The target is a DUF2963 domain-containing protein from Phytoplasma.

Target sequence: MKTIIEKFINNGRKKFIGEYDKETETAIKQIHYQPDGTSIKCVYEYDKNNKKPFKKTYYRSDEKILKSVYEYDKATGKLVKYTYYQFDGKTINFVTEYNKNTGNKVKKTHYQSDGKTIRKITEY

Starting minibinder sequence: QNYLLSEEGKKLSDKEKDEFVKEAEKFIAEQEKKGDLSDKEKIYLQFLQANVMFIEASLDENGEDILKAARDMRNDAADIAIVLTREMIANQ

All structures and binding effects described here are computed predictions, not measurements.

## Variant 1: D60->H/E61->K

Both replacements fall in a binder loop, where D60 grazes the target's Y44 and Y58, and E61 forms a salt bridge with target K15. The variant shows sharply reduced predicted binding, so the starting design remains the template, the best design so far and the basis for the next variant.

No reliable bound arrangement emerges. Removing acids and adding a lysine near target K15 probably spoils the charge match, though neither replacement can be blamed alone.

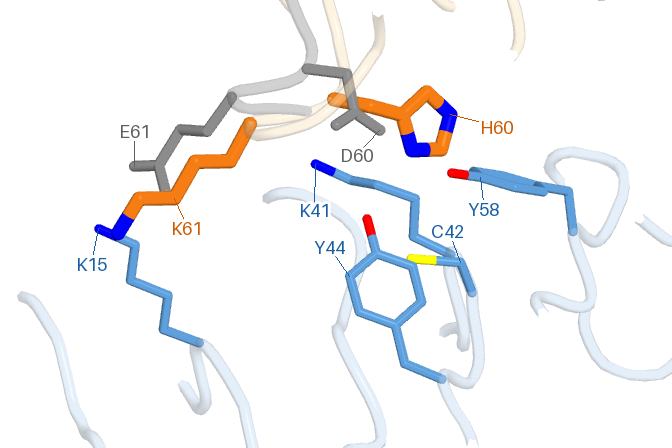
D60->H/E61->K beside target K15, K41, C42, Y44 and Y58, with old side chains in gray, new ones in orange and target residues in blue. Each close-up shows one of several predicted models, with close polar atoms joined by dashes; the text goes by what most predictions agree on, which may be fewer bonds.

## Variant 2: Q49->M/D65->V

Binder Q49, in helix 3, hydrogen-bonds to target R60 and Y84. D65, in helix 4, pairs with target K56, lies against Y70 and Y72, and hydrogen-bonds to the latter. The model says Q49->M/D65->V greatly weakens the interface, and the template stays.

The binder can no longer be placed with confidence, plausibly because neither hydrophobic side chain can supply those polar bonds.

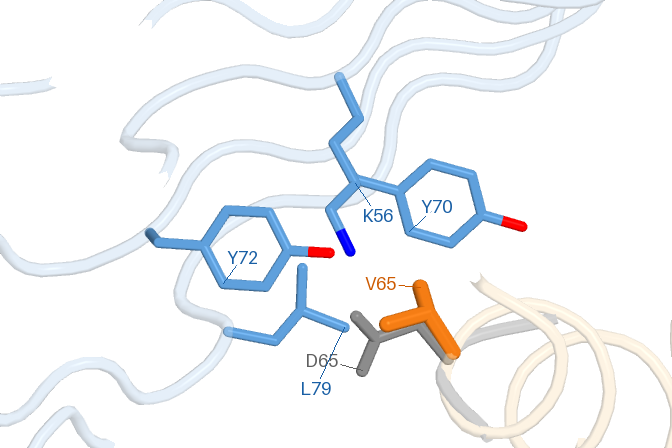
D65->V, laid onto the template's pose, with target K56, Y70, Y72 and L79.

## Variant 3: I28->Y/D65->E

I28, in binder helix 2, rests on target F87, while D65 meets target K56, Y70 and Y72. Under I28->Y/D65->E, predicted affinity goes down, and neither replacement is kept.

The binder docks differently. Y28 still meets target F87, but E65 now touches target F94 and forms salt bridges with K105 and K108. The charge is preserved, so extra length or bulk at either position may be what unsettles the original fit.

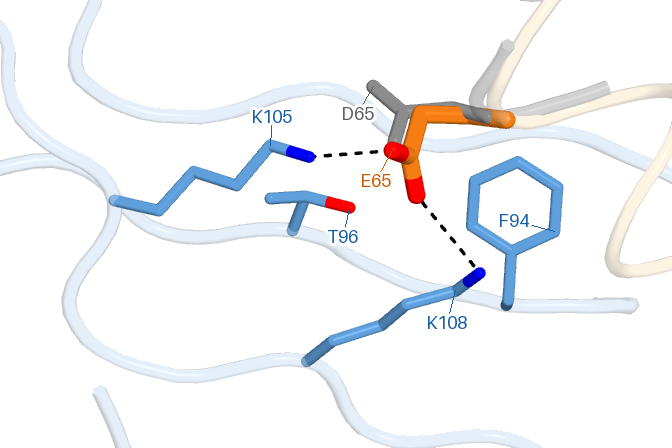
D65->E with target F94, T96, K105 and K108, the old binder laid onto the new pose.

## Variant 4: A29->Q/D60->R

A29, in binder helix 2, also sits against target F87, and loop residue D60 lies at the edge of target Y44 and Y58. For the binder carrying A29->Q/D60->R, modelled association is strongly disfavored relative to the template, which stands.

There is no dependable complex to inspect. Glutamine might crowd target F87, or arginine might be repelled by nearby target K41.

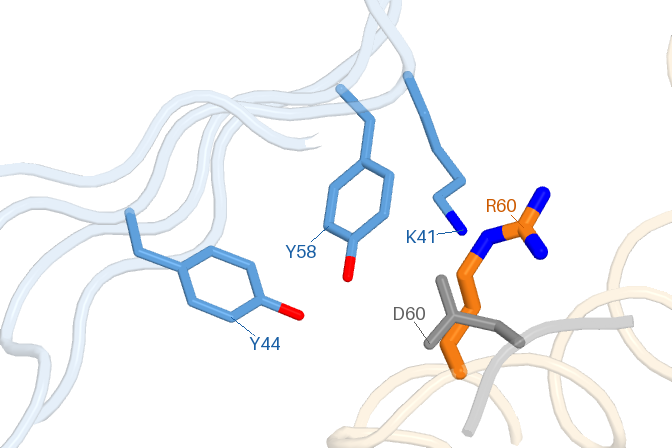
D60->R with target K41, Y44 and Y58.

## Variant 5: I28->V

This replacement trims one carbon from binder I28, which leans on target F87. The I28->V variant shows reduced predicted binding and is set aside.

V28 makes no lasting contact with the target. Elsewhere, hydrogen bonds from binder Q49 to target R60 and from binder D76 to target H110 disappear, although D76 gains a salt bridge with target K105. Valine seems too short to reach the F87 ring.

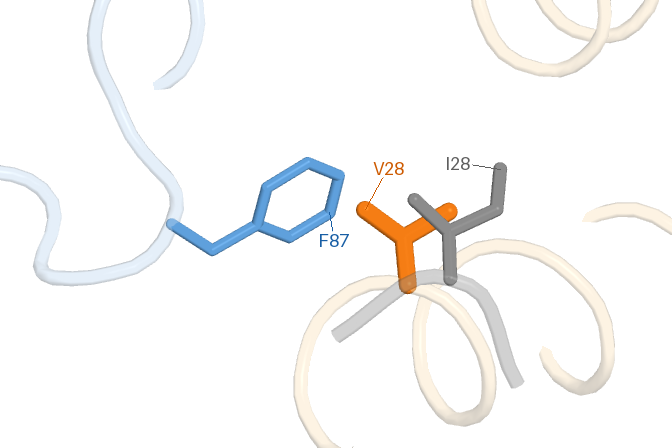
I28->V with target F87.

## Variant 6: K15->E

The binder's own K15, in helix 2, has no consistent partner on the target, and this replacement reverses its charge. The model says K15->E leaves the interface about as strong as before, so the template is unchanged.

E15 forms a salt bridge with target R13, while binder D72 stops packing against target K105. An exposed ion pair may add little because water already solvates both charges well.

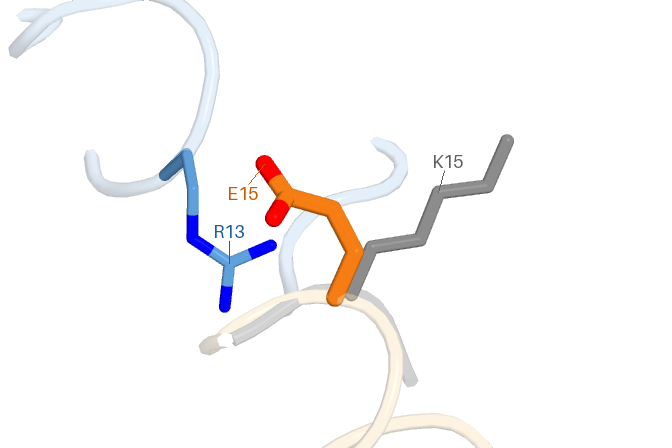
K15->E with target R13.

## Variant 7: M53->V/D60->Q

M53, in binder helix 3, only brushes target K67 and Y82, much as D60 brushes target Y44 and Y58. Under M53->V/D60->Q, predicted affinity falls steeply, and the pair is dropped.

No convincing docking is found, which such light contacts do not readily explain. The lost loop charge may matter, as may valine's poorer fit in a helix.

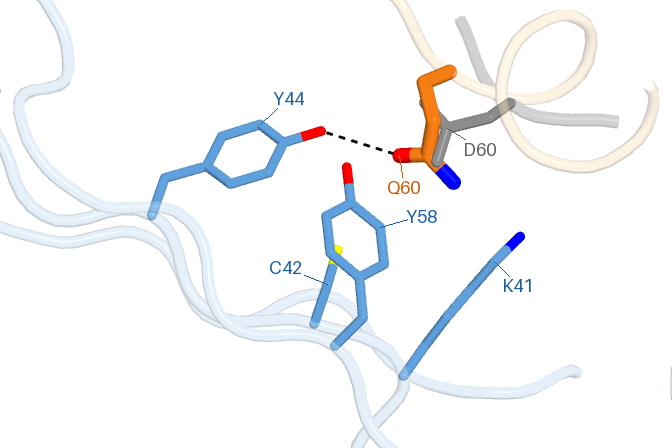
D60->Q with target K41, C42, Y44 and Y58.

## Variant 8: V21->H/E25->W

In binder helix 2, V21 just reaches target S61. E25 forms salt bridges with target R60 and K67, hydrogen-bonds to the S61 backbone and touches F87. With V21->H/E25->W, computed association is heavily disfavored, so the template holds.

The binder shifts. W25 lies against target K67 and Y84, and H21 finds no steady partner. Binder I28 and E32 leave target F87, and Q49 loses its bond to target R60, though D76 gains one to target Y124. Tryptophan's bulk probably disturbs the neighboring contacts while giving up the acid's charge pairing.

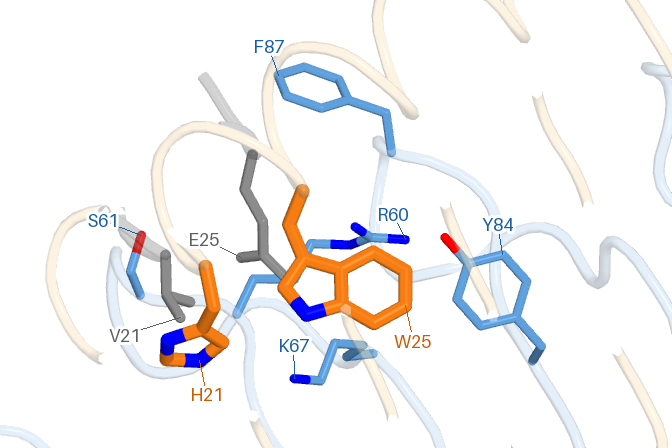
V21->H/E25->W with target R60, S61, K67, Y84 and F87.

## Variant 9: K22->H/E25->I

Binder K22 rests on target S61, one helical turn from E25 and its salt bridges to target R60 and K67. The K22->H/E25->I variant shows weaker predicted binding and is not carried forward.

In a different docking arrangement, H22 still touches target S61 and I25 touches target F87, but the polar bonds at position 25 are gone. Like the tryptophan result, this suggests that the acid matters, although neither variant changes it alone.

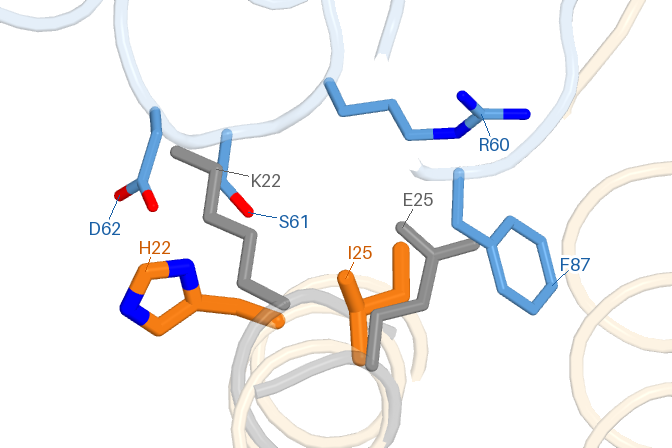
K22->H/E25->I with target R60, S61, D62 and F87, the old binder laid onto the new pose.

## Variant 10: K22->L/I66->W

Binder K22 contacts target S61, and I66, in helix 4, nestles against target Y58. The model says K22->L/I66->W severely weakens the interface, and both replacements are discarded.

The prediction settles on no trustworthy complex. Tryptophan may be too large for the space beside target Y58, but the leucine could also contribute.

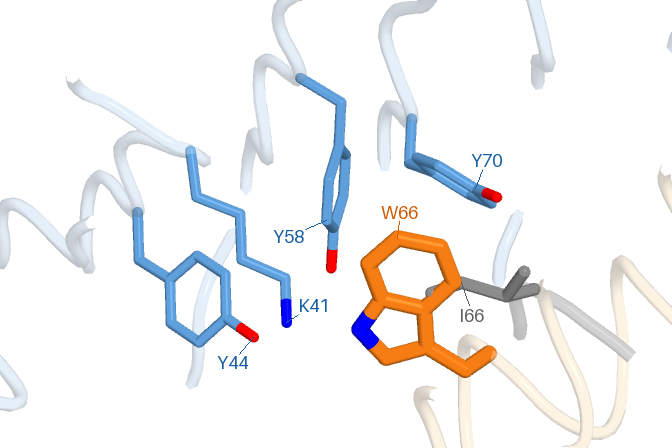
I66->W with target K41, Y44, Y58 and Y70.

## Variant 11: S58->A

S58, in binder helix 3, makes no persistent target contact. Under S58->A, predicted affinity holds roughly steady, and the template keeps its serine.

A58 also stays clear of the target, which probably explains the tolerance. Binder Q49, A69 and D76 lose contacts with target R60, Y70 and H110, respectively, at little apparent cost.

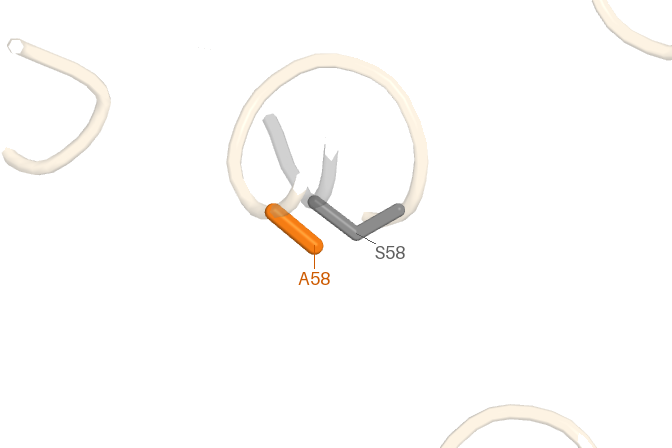
S58->A, with no target residue close enough to draw.

## Variant 12: K15->E/Q49->E

Binder K15 has no regular target partner, while Q49 hydrogen-bonds to target R60 and Y84 and lies against the Y84 ring. For the binder carrying K15->E/Q49->E, predicted association is favored over the template, and it becomes the new template.

E49 keeps the Y84 contacts and forms salt bridges with target R60 and K67. E15 only skims target R13, which now pairs with binder D18. Binder K22 and D65 lose their contacts with target S61 and K56, respectively. Since K15->E alone makes little difference, the gain probably comes from Q49->E, which puts negative charge beside basic residues with almost no change in shape.

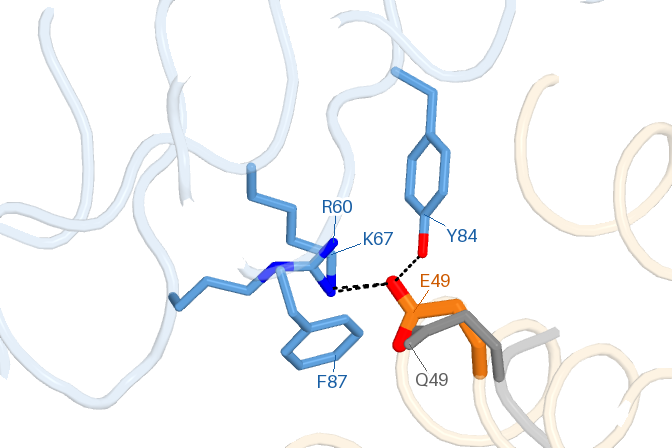
Q49->E with target R60, K67, Y84 and F87.

## Variant 13: E49->K

This replacement reverses the charge of binder E49, the partner of target R60, K67 and Y84. The E49->K variant shows reduced predicted binding, so glutamate stays.

The binder adopts another orientation, with K49 against target F87. Repulsion from target R60 and K67 is the likely cause, consistent with a preference for an acid here.

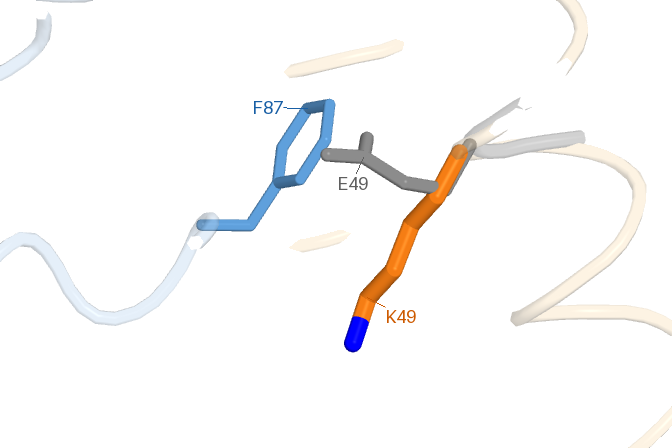
E49->K with target F87, the old binder laid onto the new pose.

## Variant 14: A69->Q

A69, in binder helix 4, sits against target Y70 and Y82. The model says A69->Q strengthens the interface, and the replacement joins the template.

Q69 keeps that packing and adds a hydrogen bond to target Y98. Elsewhere, binder E25 gains contact with target F87, and D76 loses its bond to target H110. Glutamine seems to suit this tyrosine patch because its stem can lie along the rings while its amide reaches a hydroxyl.

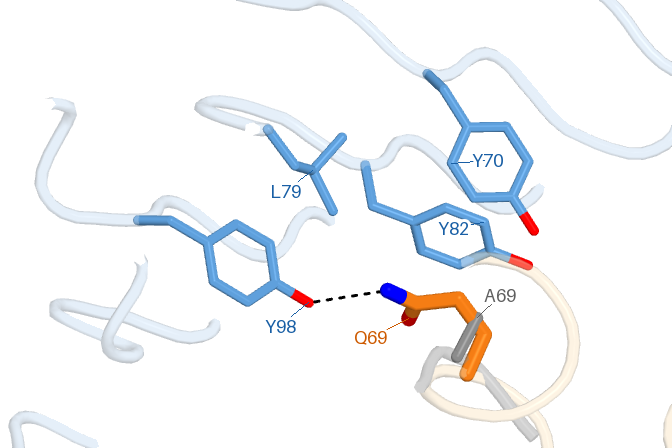
A69->Q with target Y70, L79, Y82 and Y98.

## Variant 15: D60->E/D72->M

In the current template, loop residue D60 hydrogen-bonds to target Y44 and Y58, and D72, in helix 4, forms salt bridges with target K105 and K108. Under D60->E/D72->M, expected affinity goes down, and both aspartates are retained.

E60 pairs with target K41 and still bonds to Y44. M72 merely rests on target K105, and binder K68 slips off target Y98. The lost salt bridges at position 72 are a plausible cause, though the longer loop acid may share the blame.

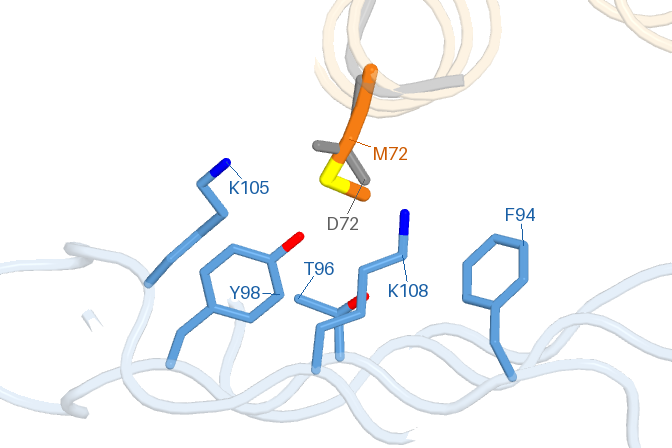
D72->M with target F94, T96, Y98, K105 and K108.

## Variant 16: D18->F/A29->G

In binder helix 2, D18 forms a salt bridge with target R13 and touches P35, while A29 contacts target F87. For the binder carrying D18->F/A29->G, modelled association is favored over the template, and both replacements are kept.

F18 spreads across target Q34, P35, D36 and S61, whereas G29 hardly reaches target F87. Binder D14, M53 and E61 pick up contacts with target P35, K67 and K15, respectively. Aromatic rings often pack well on proline, so F18 may more than repay the lost salt bridge, but its effect cannot be separated from the glycine's.

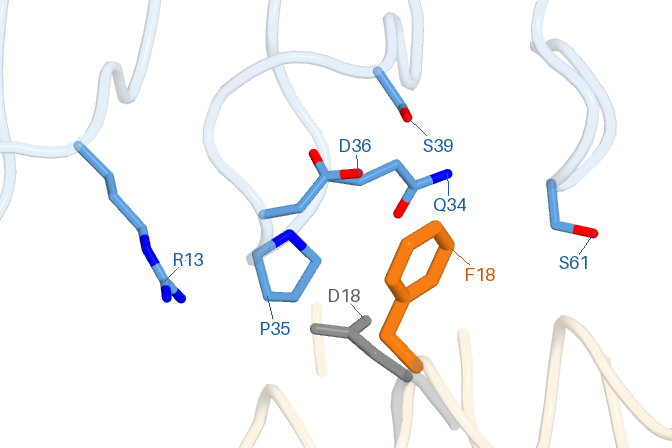
D18->F with target R13, Q34, P35, D36, S39 and S61.

## What this target wants

The best design overall carries K15->E/D18->F/A29->G/Q49->E/A69->Q and is predicted to bind far better than the starting one.

Final sequence: QNYLLSEEGKKLSDEEKFEFVKEAEKFIGEQEKKGDLSDKEKIYLQFLEANVMFIEASLDENGEDILKQARDMRNDAADIAIVLTREMIANQ

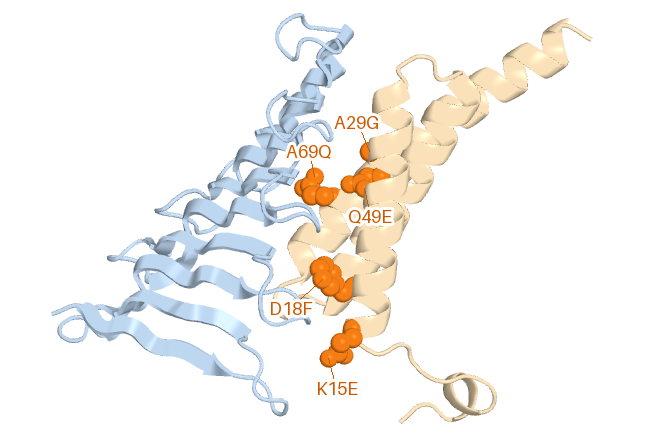
The final complex, with the target in pale blue, the binder in pale orange and side chains that differ from the start as orange spheres.

The predictions favor acids facing the target's lysines and arginines. Binder E25 and E49 share target R60 and K67, with binder E56 also pairing with K67. Loop residues D60 and E61 meet target K41 and K15, while binder D72 and D76 cover the patch formed by target K105 and K108. The evidence is clearest at position 49, as the other acids here are changed only alongside a second replacement or not at all.

Around these charges, the predictions favor closely fitted packing: isoleucine at binder position 28 against target F87, and glutamine at 69 among target Y70, Y82 and Y98. The best design also sets an aromatic ring at 18 over the target's P35 loop, and keeps D65, I66 and M73 against the target's aromatic strand residues.

The predictions argue against a positive charge at binder position 49 and a shorter side chain at 28. Less directly, they warn against stripping the acids from 25, 72 or the 60–61 loop, altering D65, and adding bulk at 66. An extra salt bridge at the rim, as at binder position 15, is expected to add little by itself.